Engineer: The target is a phage tail assembly protein from Roseovarius sp. HI0049: MTKLKLEVPISHGGRTIRAVRIRRIPNRYIPKLCRAAEGDAFGFAEVAVALMTRLPEEVVGEFDAADFKRLALMLDRAIPKKLTTR

The starting nanobody, numbered sequentially along its chain, is: QVQLQESGGGLVQAGGSLRLSCAASGSTDEVLIGGWYRQAPGKQRELVAVIIRDDEFQADSVKGRFTISRDNAKNTVYLQMDSLRPEDTAVYYCNALTDRDFLKKYWGQGTQVTVSS

Here is the predicted structure of the unmutated complex.
């Protein structure tokens, strides 16, 4: 279980989030990932990061741009292999 | 500011091939996530394929026929379309998230693909 410390902590719902855990996305979320991908690349990335970190999408939307970039770079390791052909 | 430009569309007979290109001009940033979408007249835009760094994901309707790839040296995302069918006829759009400007959504102008029977 990998833990990533945010460069810019965020506040949501009166709580401060300073680090997130990185988890693989279970196969049961493939339909949700497919629906998110139907919108655009950014919306797909937000849903995927939310699933990878087990955080609400609204919380992911609050991340500093640099922190979101670091999380997005980890997506190719978290996305279910059944979703990709490589 | 990133601008996306699609190219490579055209008229082709069923069973033929086309290669679409999406160039992210105005930036040298790496494309982290790229996507190809299509819209036929009177229908909503639908996903065709997405690439996340080096991993691709394809819609079921095009699986095995279309391949998405990227060339970071050129900031370009490609869609190789093989075994084309009349139902693939649509305007094709690309969308991208780069490492510098990933908080913004970018759409290209679209390129028409017409597949005759």
């Amino acid at each position: 279980m990998t833990k990533l410390k945010l460069e810019v902590p965020i506040s949501h719902g009166g709580r401060t989030i300073r680090a997130v855990r990185i988890r693989r996305i279970p196969n049961r979320y493939i339909p949700k990932l497919c629906r998110a991908a139907e919108g655009d690349a950014f919306g797909f990335a937000e849903v995927a990061v939310a699933l990878m970190t087990r955080l609400p999408e609204e919380v992911v939307g609050e991340f500093d741009a640099a922190d979101f970039k670091r999380l997005a770079l980890m997506l190719d390791r978290a996305i279910p292999k059944k979703l990709t052909t490589r | 500011q990133v601008q996306l430009q699609e190219s490579g569309g055209g008229l082709v007979q069923a069973g033929g091939s086309l290669r679409l290109s999406c160039a992210a001009s105005g930036s040298t940033d790496e494309v982290l996530i790229g996507g190809w979408y299509r819209q036929a007249p009177g229908k909503q835009r639908e996903l065709v394929a997405v690439i996340i760094r080096d991993d691709e994901f394809q819609a079921d309707s095009v699986k095995g026929r279309f391949t998405i790839s990227r060339d970071n040296a050129k900031n370009t995302v490609y869609l190789q379309m093989d075994s084309l069918r009349p139902e693939d006829t649509a305007v094709y759009y690309c969308n991208a998230l780069t490492d510098r400007d990933f908080l913004k959504k970018y759409w290209g102008q679209g390129t028409q693909v017409t597949v005759s029977s």

Analyst: All structures and binding outcomes here are computed, with no experiment behind them.

Engineer: Do Ile33Thr and Arg53Met weaken the binder's interaction with the target?

Analyst: Yes, the predicted interaction weakens. In the starting design, Ile33 in CDR1 rests against target Ala41 and Ala45, and Arg53 in CDR2 against target Leu73. The variant has no reliable pose, so its contacts are unknown. Threonine may suit that nonpolar patch poorly, but either substitution could be responsible.

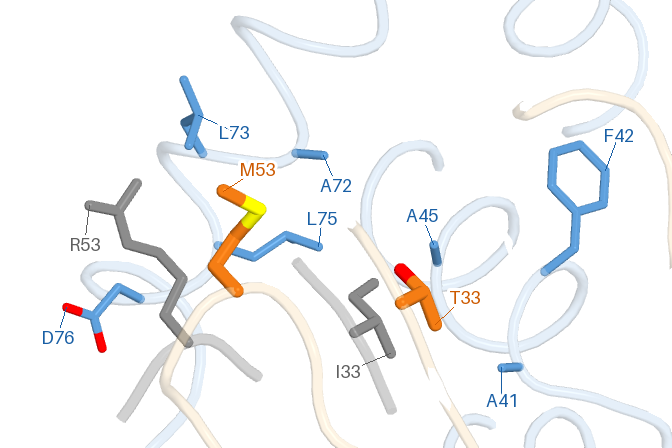
Ile33Thr and Arg53Met near target Ala41, Ala45 and Leu73, with old side chains gray, new ones orange and target residues blue. Each close-up shows one of several predicted models, with close polar atoms joined by dashes; some don't hold up in repeat predictions, and the text doesn't count them.

Engineer: What happens to binding with Leu97Trp and Asp99Thr?

Analyst: Predicted binding deteriorates, so the start remains the running best. In CDR3, Leu97 lies against target Phe42 and Asp99 forms a salt bridge with target Lys69. Tryptophan adds bulk and threonine removes the charge, but without a dependable pose neither can be singled out.

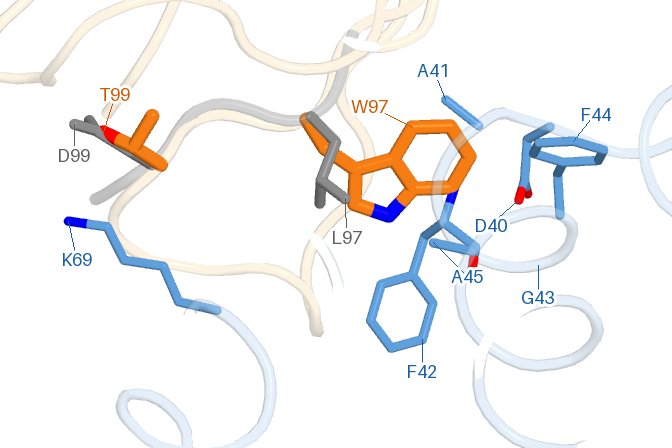
Leu97Trp and Asp99Thr laid onto the earlier pose, near target Phe42 and Lys69.

Engineer: Suppose someone swaps in Arg53Asn and Leu97Ile. Is that an upgrade?

Analyst: No, a predicted downgrade, again with no settled pose. Asparagine is shorter than the arginine that reaches target Leu73, and isoleucine branches closer to the backbone than the leucine beside target Phe42. Either could spoil the fit.

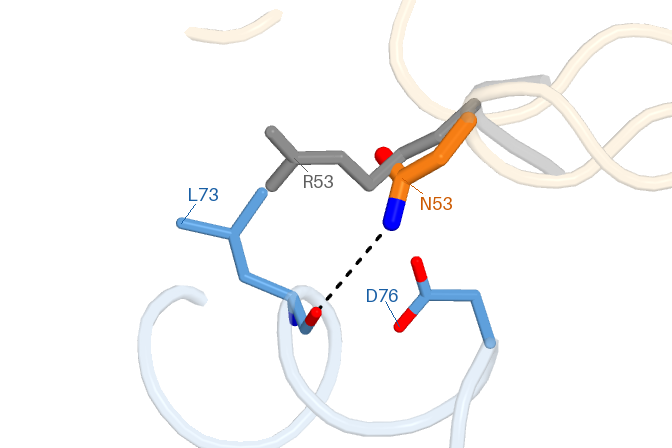
Arg53Asn beside target Leu73 and Asp76.

Engineer: What do you predict for target engagement with Leu103Tyr?

Analyst: Probably no change, and the running best stays. Leu103 in CDR3 touches target Phe42 and Ala65. Tyrosine gives up Phe42, keeps Ala65 and hydrogen-bonds to its backbone, while binder Phe102 loses contact with that alanine. The gains and losses may cancel.

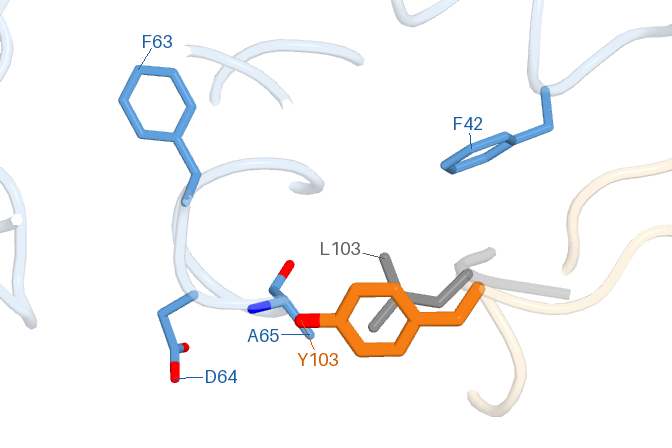
Leu103Tyr near target Phe42 and Ala65.

Engineer: Should Arg53Leu go into the affinity-maturation round?

Analyst: No, it is predicted to undermine binding. Leucine might seem a natural partner for target Leu73, yet this substitution alone leaves no trustworthy pose. Methionine, asparagine and leucine all lack arginine's reach and positive charge, which may matter with target Asp76 nearby.

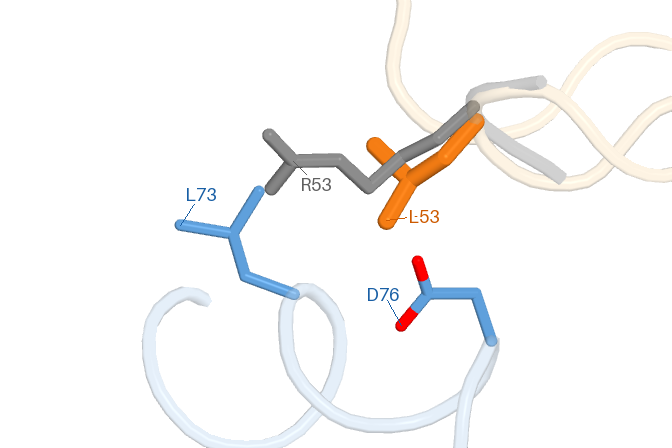
Arg53Leu beside target Leu73 and Asp76.

Engineer: Do Asp55Thr and Lys105Ser weaken the interaction?

Analyst: No, the modelled interaction tightens, making this the running best. Asp55 in CDR2 touches target Thr84 but sits close to the like-charged target Asp76; threonine is neutral and only grazes both. In CDR3, Lys105 contacts target Phe42 and forms a salt bridge with target Asp40, whereas serine simply hydrogen-bonds to Asp40. Relief of charge repulsion is a plausible cause, though the substitutions aren't separated.

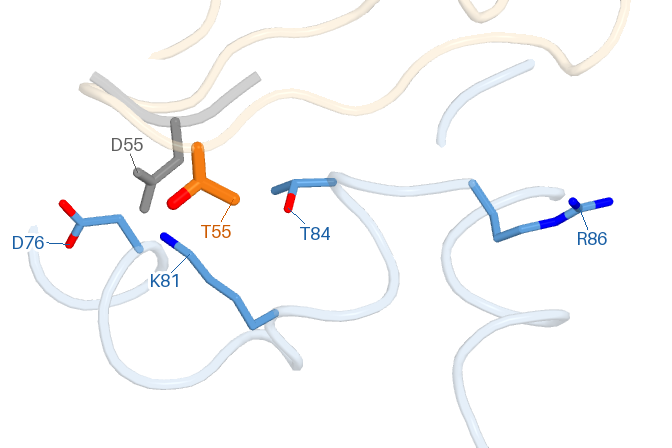
Asp55Thr near target Asp76 and Thr84.

Engineer: What happens when that binder also carries Asp99Lys and Phe102Leu?

Analyst: Binding probably improves, and both carry forward. Position 99 trades its salt bridge with target Lys69 for contact with target Leu73. Position 102, also in CDR3, shifts from target Phe68 and Lys69 to Lys69, Ala72 and Leu73. Binder Thr55 gains a hydrogen bond to the backbone of target Pro80. The salt bridge appears dispensable, but the contacts don't reveal which substitution helps.

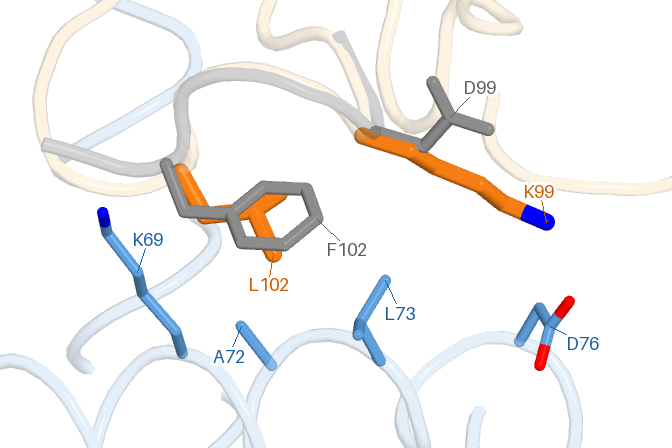
Asp99Lys and Phe102Leu near target Lys69, Ala72 and Leu73, with the old binder laid onto the new pose.

Engineer: Would swapping in Phe57Leu be an upgrade?

Analyst: Yes, a predicted upgrade and the new running best. Phe57 in CDR2 lies against target Ile30, Cys34 and Phe44. Leucine keeps Cys34 and meets Leu83 and Thr84 on the target's strand instead. Binder Arg53 also gains a hydrogen bond to the backbone of target Leu73. A smaller hydrophobic side chain may fit better between helix and strand.

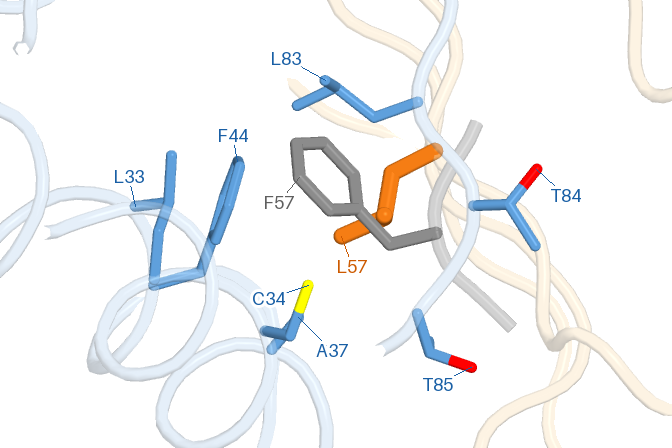
Phe57Leu among target Cys34, Phe44, Leu83 and Thr84.

Engineer: What is the consequence of Thr55Arg and Leu97Ser for engagement?

Analyst: Probably much weaker engagement, so both are dropped. Thr55 touches target Asp76, Ile79 and Lys81. Arginine keeps those, adds Pro80 and hydrogen-bonds to the backbone of Asp76 and Ile79. Serine, however, hardly reaches target Phe42, which Leu97 covers. I suspect that lost hydrophobic contact, although arginine may contribute.

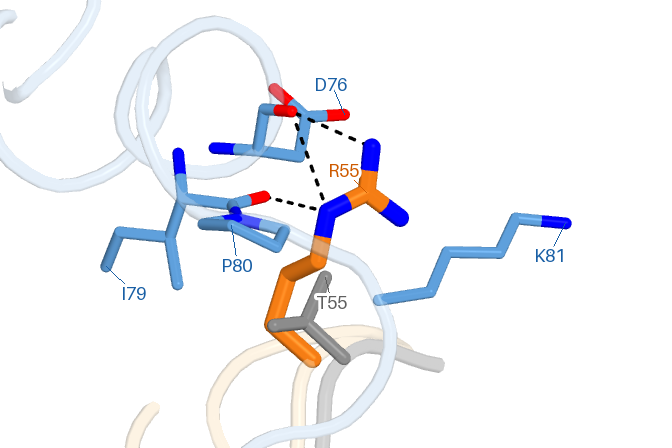
Thr55Arg near target Asp76, Ile79, Pro80 and Lys81.

Engineer: Do Leu57Thr and Ser105Thr belong in the maturation round?

Analyst: No, they are predicted to undermine binding severely. Thr57 retains target Cys34 but loses leucine's contacts with target Leu83 and Thr84. Thr105 sits more snugly than serine against target Asp40, Ala41 and Phe42. Losing contact with the strand looks the likelier cause, though the pairing leaves doubt.

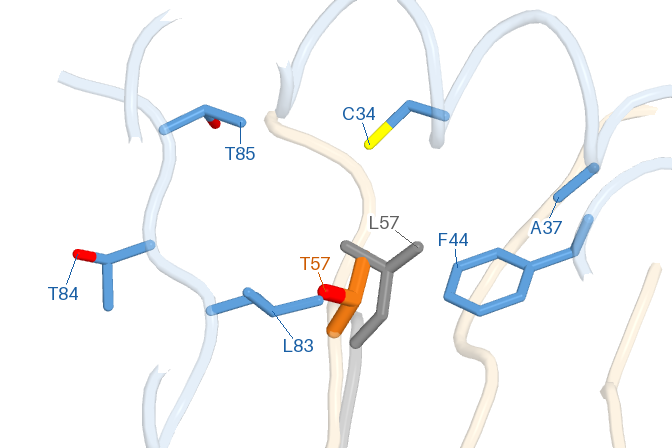
Leu57Thr near target Cys34, Leu83 and Thr84.

Engineer: Do Ala59Pro and Leu103Phe weaken the interaction?

Analyst: Yes, sharply in the prediction, and the running best stands. Ala59 in CDR2 brushes target Thr84 and Thr85, while proline makes no lasting contact. Position 103 goes from skimming target Phe42 to resting on target Ala65. Binder Glu56 also loses its backbone hydrogen bond with target Lys81. Proline restricts the backbone and lacks an amide hydrogen, so it may disturb pairing with the target's strand, but phenylalanine isn't cleared.

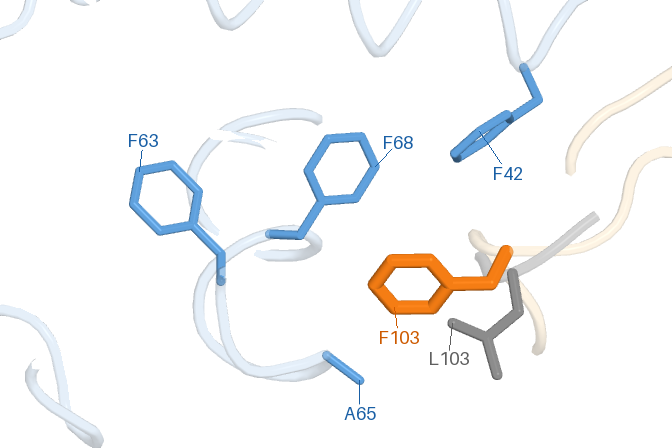
Leu103Phe near target Phe42 and Ala65.

Engineer: What happens to binding with Ile52Leu and Leu102Phe?

Analyst: It probably improves, and this becomes the running best. Leu52 in CDR2 keeps isoleucine's contacts with target Phe44 and Leu75 and adds Asp76. The restored Phe102 touches target Phe68 and Lys69, just as leucine does in the preceding running best. Binder Arg53 loses a salt bridge with Asp76, but the backbones of binder residues 53, 54 and 55 now all hydrogen-bond to it. That cradle around the carboxylate may explain the gain, without crediting either substitution alone.

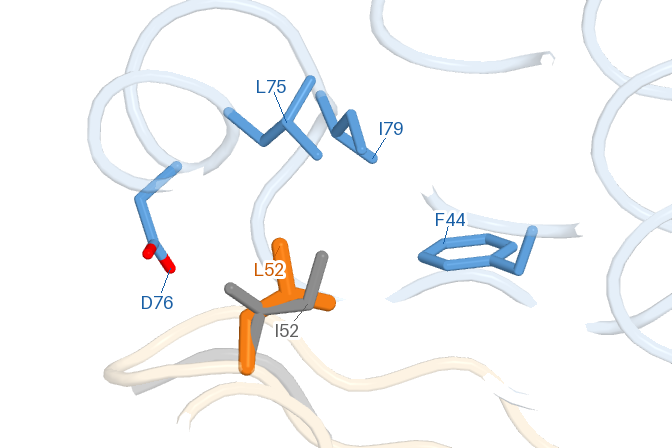
Ile52Leu near target Phe44, Leu75 and Asp76.

Engineer: Suppose Thr55Val and Leu97Tyr go in. Is that an upgrade?

Analyst: No, a large predicted downgrade, with no credible pose. Valine lacks the hydroxyl that Thr55 offers target Asp76, and tyrosine puts a bulky ring where Leu97 meets target Phe42. This design alone can't apportion the blame.

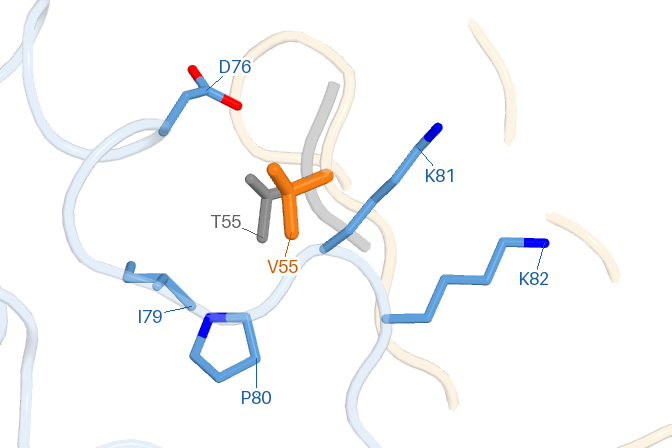
Thr55Val laid onto the earlier pose, near target Asp76, Ile79 and Lys81.

Engineer: What do you expect for engagement with Glu56Thr?

Analyst: Probably no change, so Glu56 stays. This CDR2 residue pairs backbone to backbone with target Lys81 and Leu83, and threonine keeps both bonds. The main chain seems to do the work here.

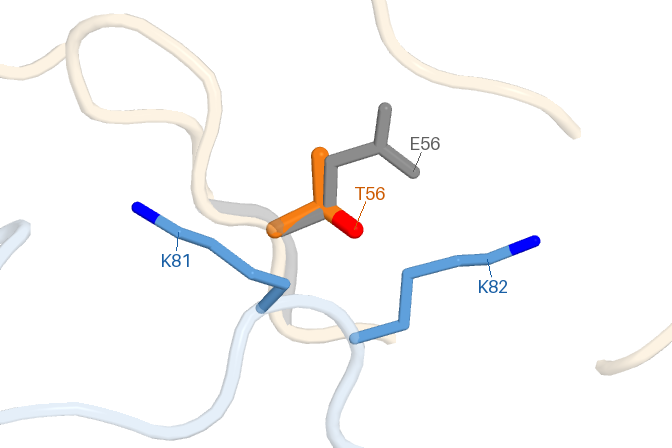
Glu56Thr beside target Lys81 and Lys82.

Engineer: Should Asp54Gln and Thr55Asp go into the maturation round?

Analyst: No, predicted binding suffers heavily. Asp54 and Thr55 both hydrogen-bond to target Asp76, whereas their replacements scarcely contact it. Binder Glu56 and Gln58 also lose backbone bonds to target Lys81 and Leu83. Putting a negative charge back at 55 may push the loop away from Asp76, though glutamine could share the responsibility.

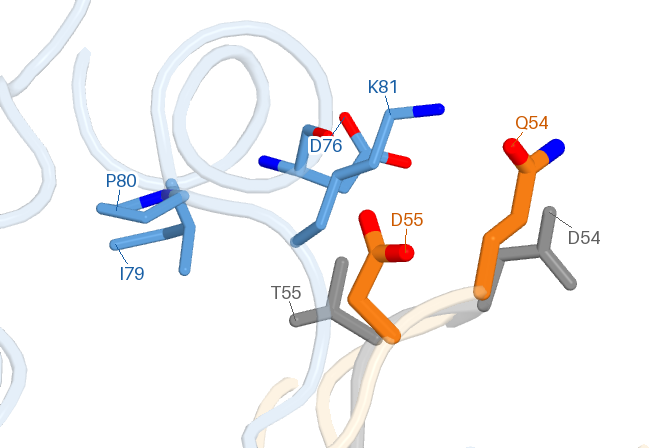
Asp54Gln and Thr55Asp near target Asp76, Ile79 and Lys81.

Engineer: Does Thr55Val by itself weaken the interaction?

Analyst: No, the predicted interaction is essentially unaffected, and Thr55 stays. Valine loses threonine's hydrogen bonds to target Asp76 but lies against it and target Ile79. Binder residues 53 and 54 lose their backbone bonds to Asp76, while salt bridges from binder Arg53 to Asp76 and binder Glu56 to target Lys82 may compensate. This points to Leu97Tyr as the main problem in the earlier pair.

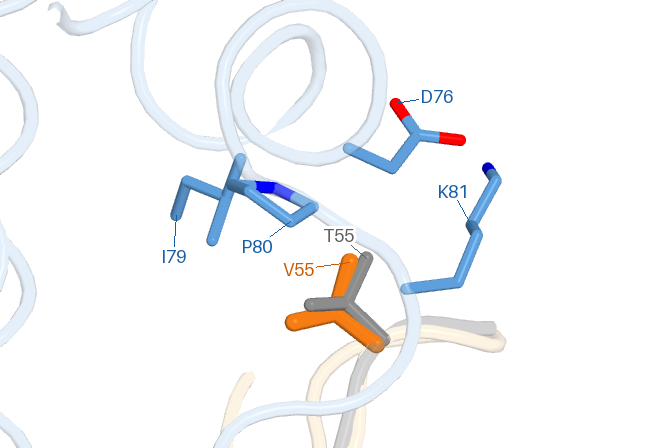
Thr55Val near target Asp76, Ile79 and Lys81.

Engineer: Which design is best overall?

Analyst: The one carrying Ile52Leu, Asp55Thr, Phe57Leu, Asp99Lys and Lys105Ser, with Phe102 back in place. It has a confidently modelled interface and is predicted to bind far better than the start: QVQLQESGGGLVQAGGSLRLSCAASGSTDEVLIGGWYRQAPGKQRELVAVILRDTELQADSVKGRFTISRDNAKNTVYLQMDSLRPEDTAVYYCNALTKRDFLKSYWGQGTQVTVSS

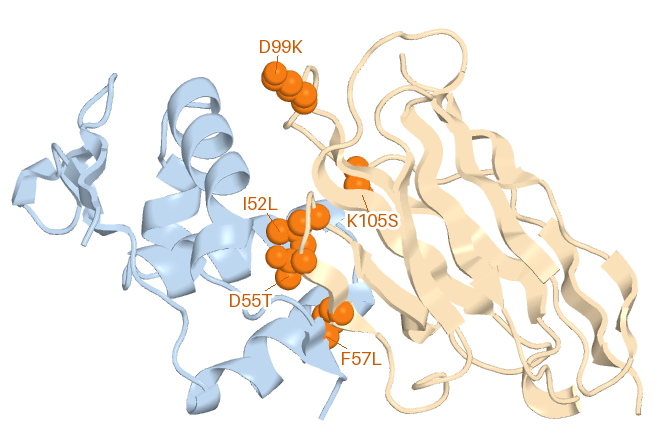
The final complex, with the target pale blue, the binder pale orange and side chains that differ from the start as orange spheres.

Engineer: What does this target want from a binder?

Analyst: The predictions favor a hydrophobic center, with binder Ile33 on target Ala41, Phe44 and Ala45, Leu52 on target Phe44 and Leu75, and Leu97 on target Phe42. Leu57, between target Cys34 and Leu83, does better than phenylalanine. Around that center, binder Phe102 and Lys99 meet target Lys69, while Asn95, Ser105 and Trp107 surround target Asp40.

They also favor a CDR2 that accommodates target Asp76, with arginine at 53 and a small neutral residue, threonine or valine, at 55. Binder residues 56 and 58 pair with target Lys81, Leu83 and Thr85 through the backbone, and 56 accepts glutamate or threonine.

The clearest things to avoid are leucine at 53 and tyrosine at 97. Every other replacement at 97, aspartate or arginine at 55, threonine at 33 or 57 and proline at 59 also merit caution, though that evidence comes from paired substitutions.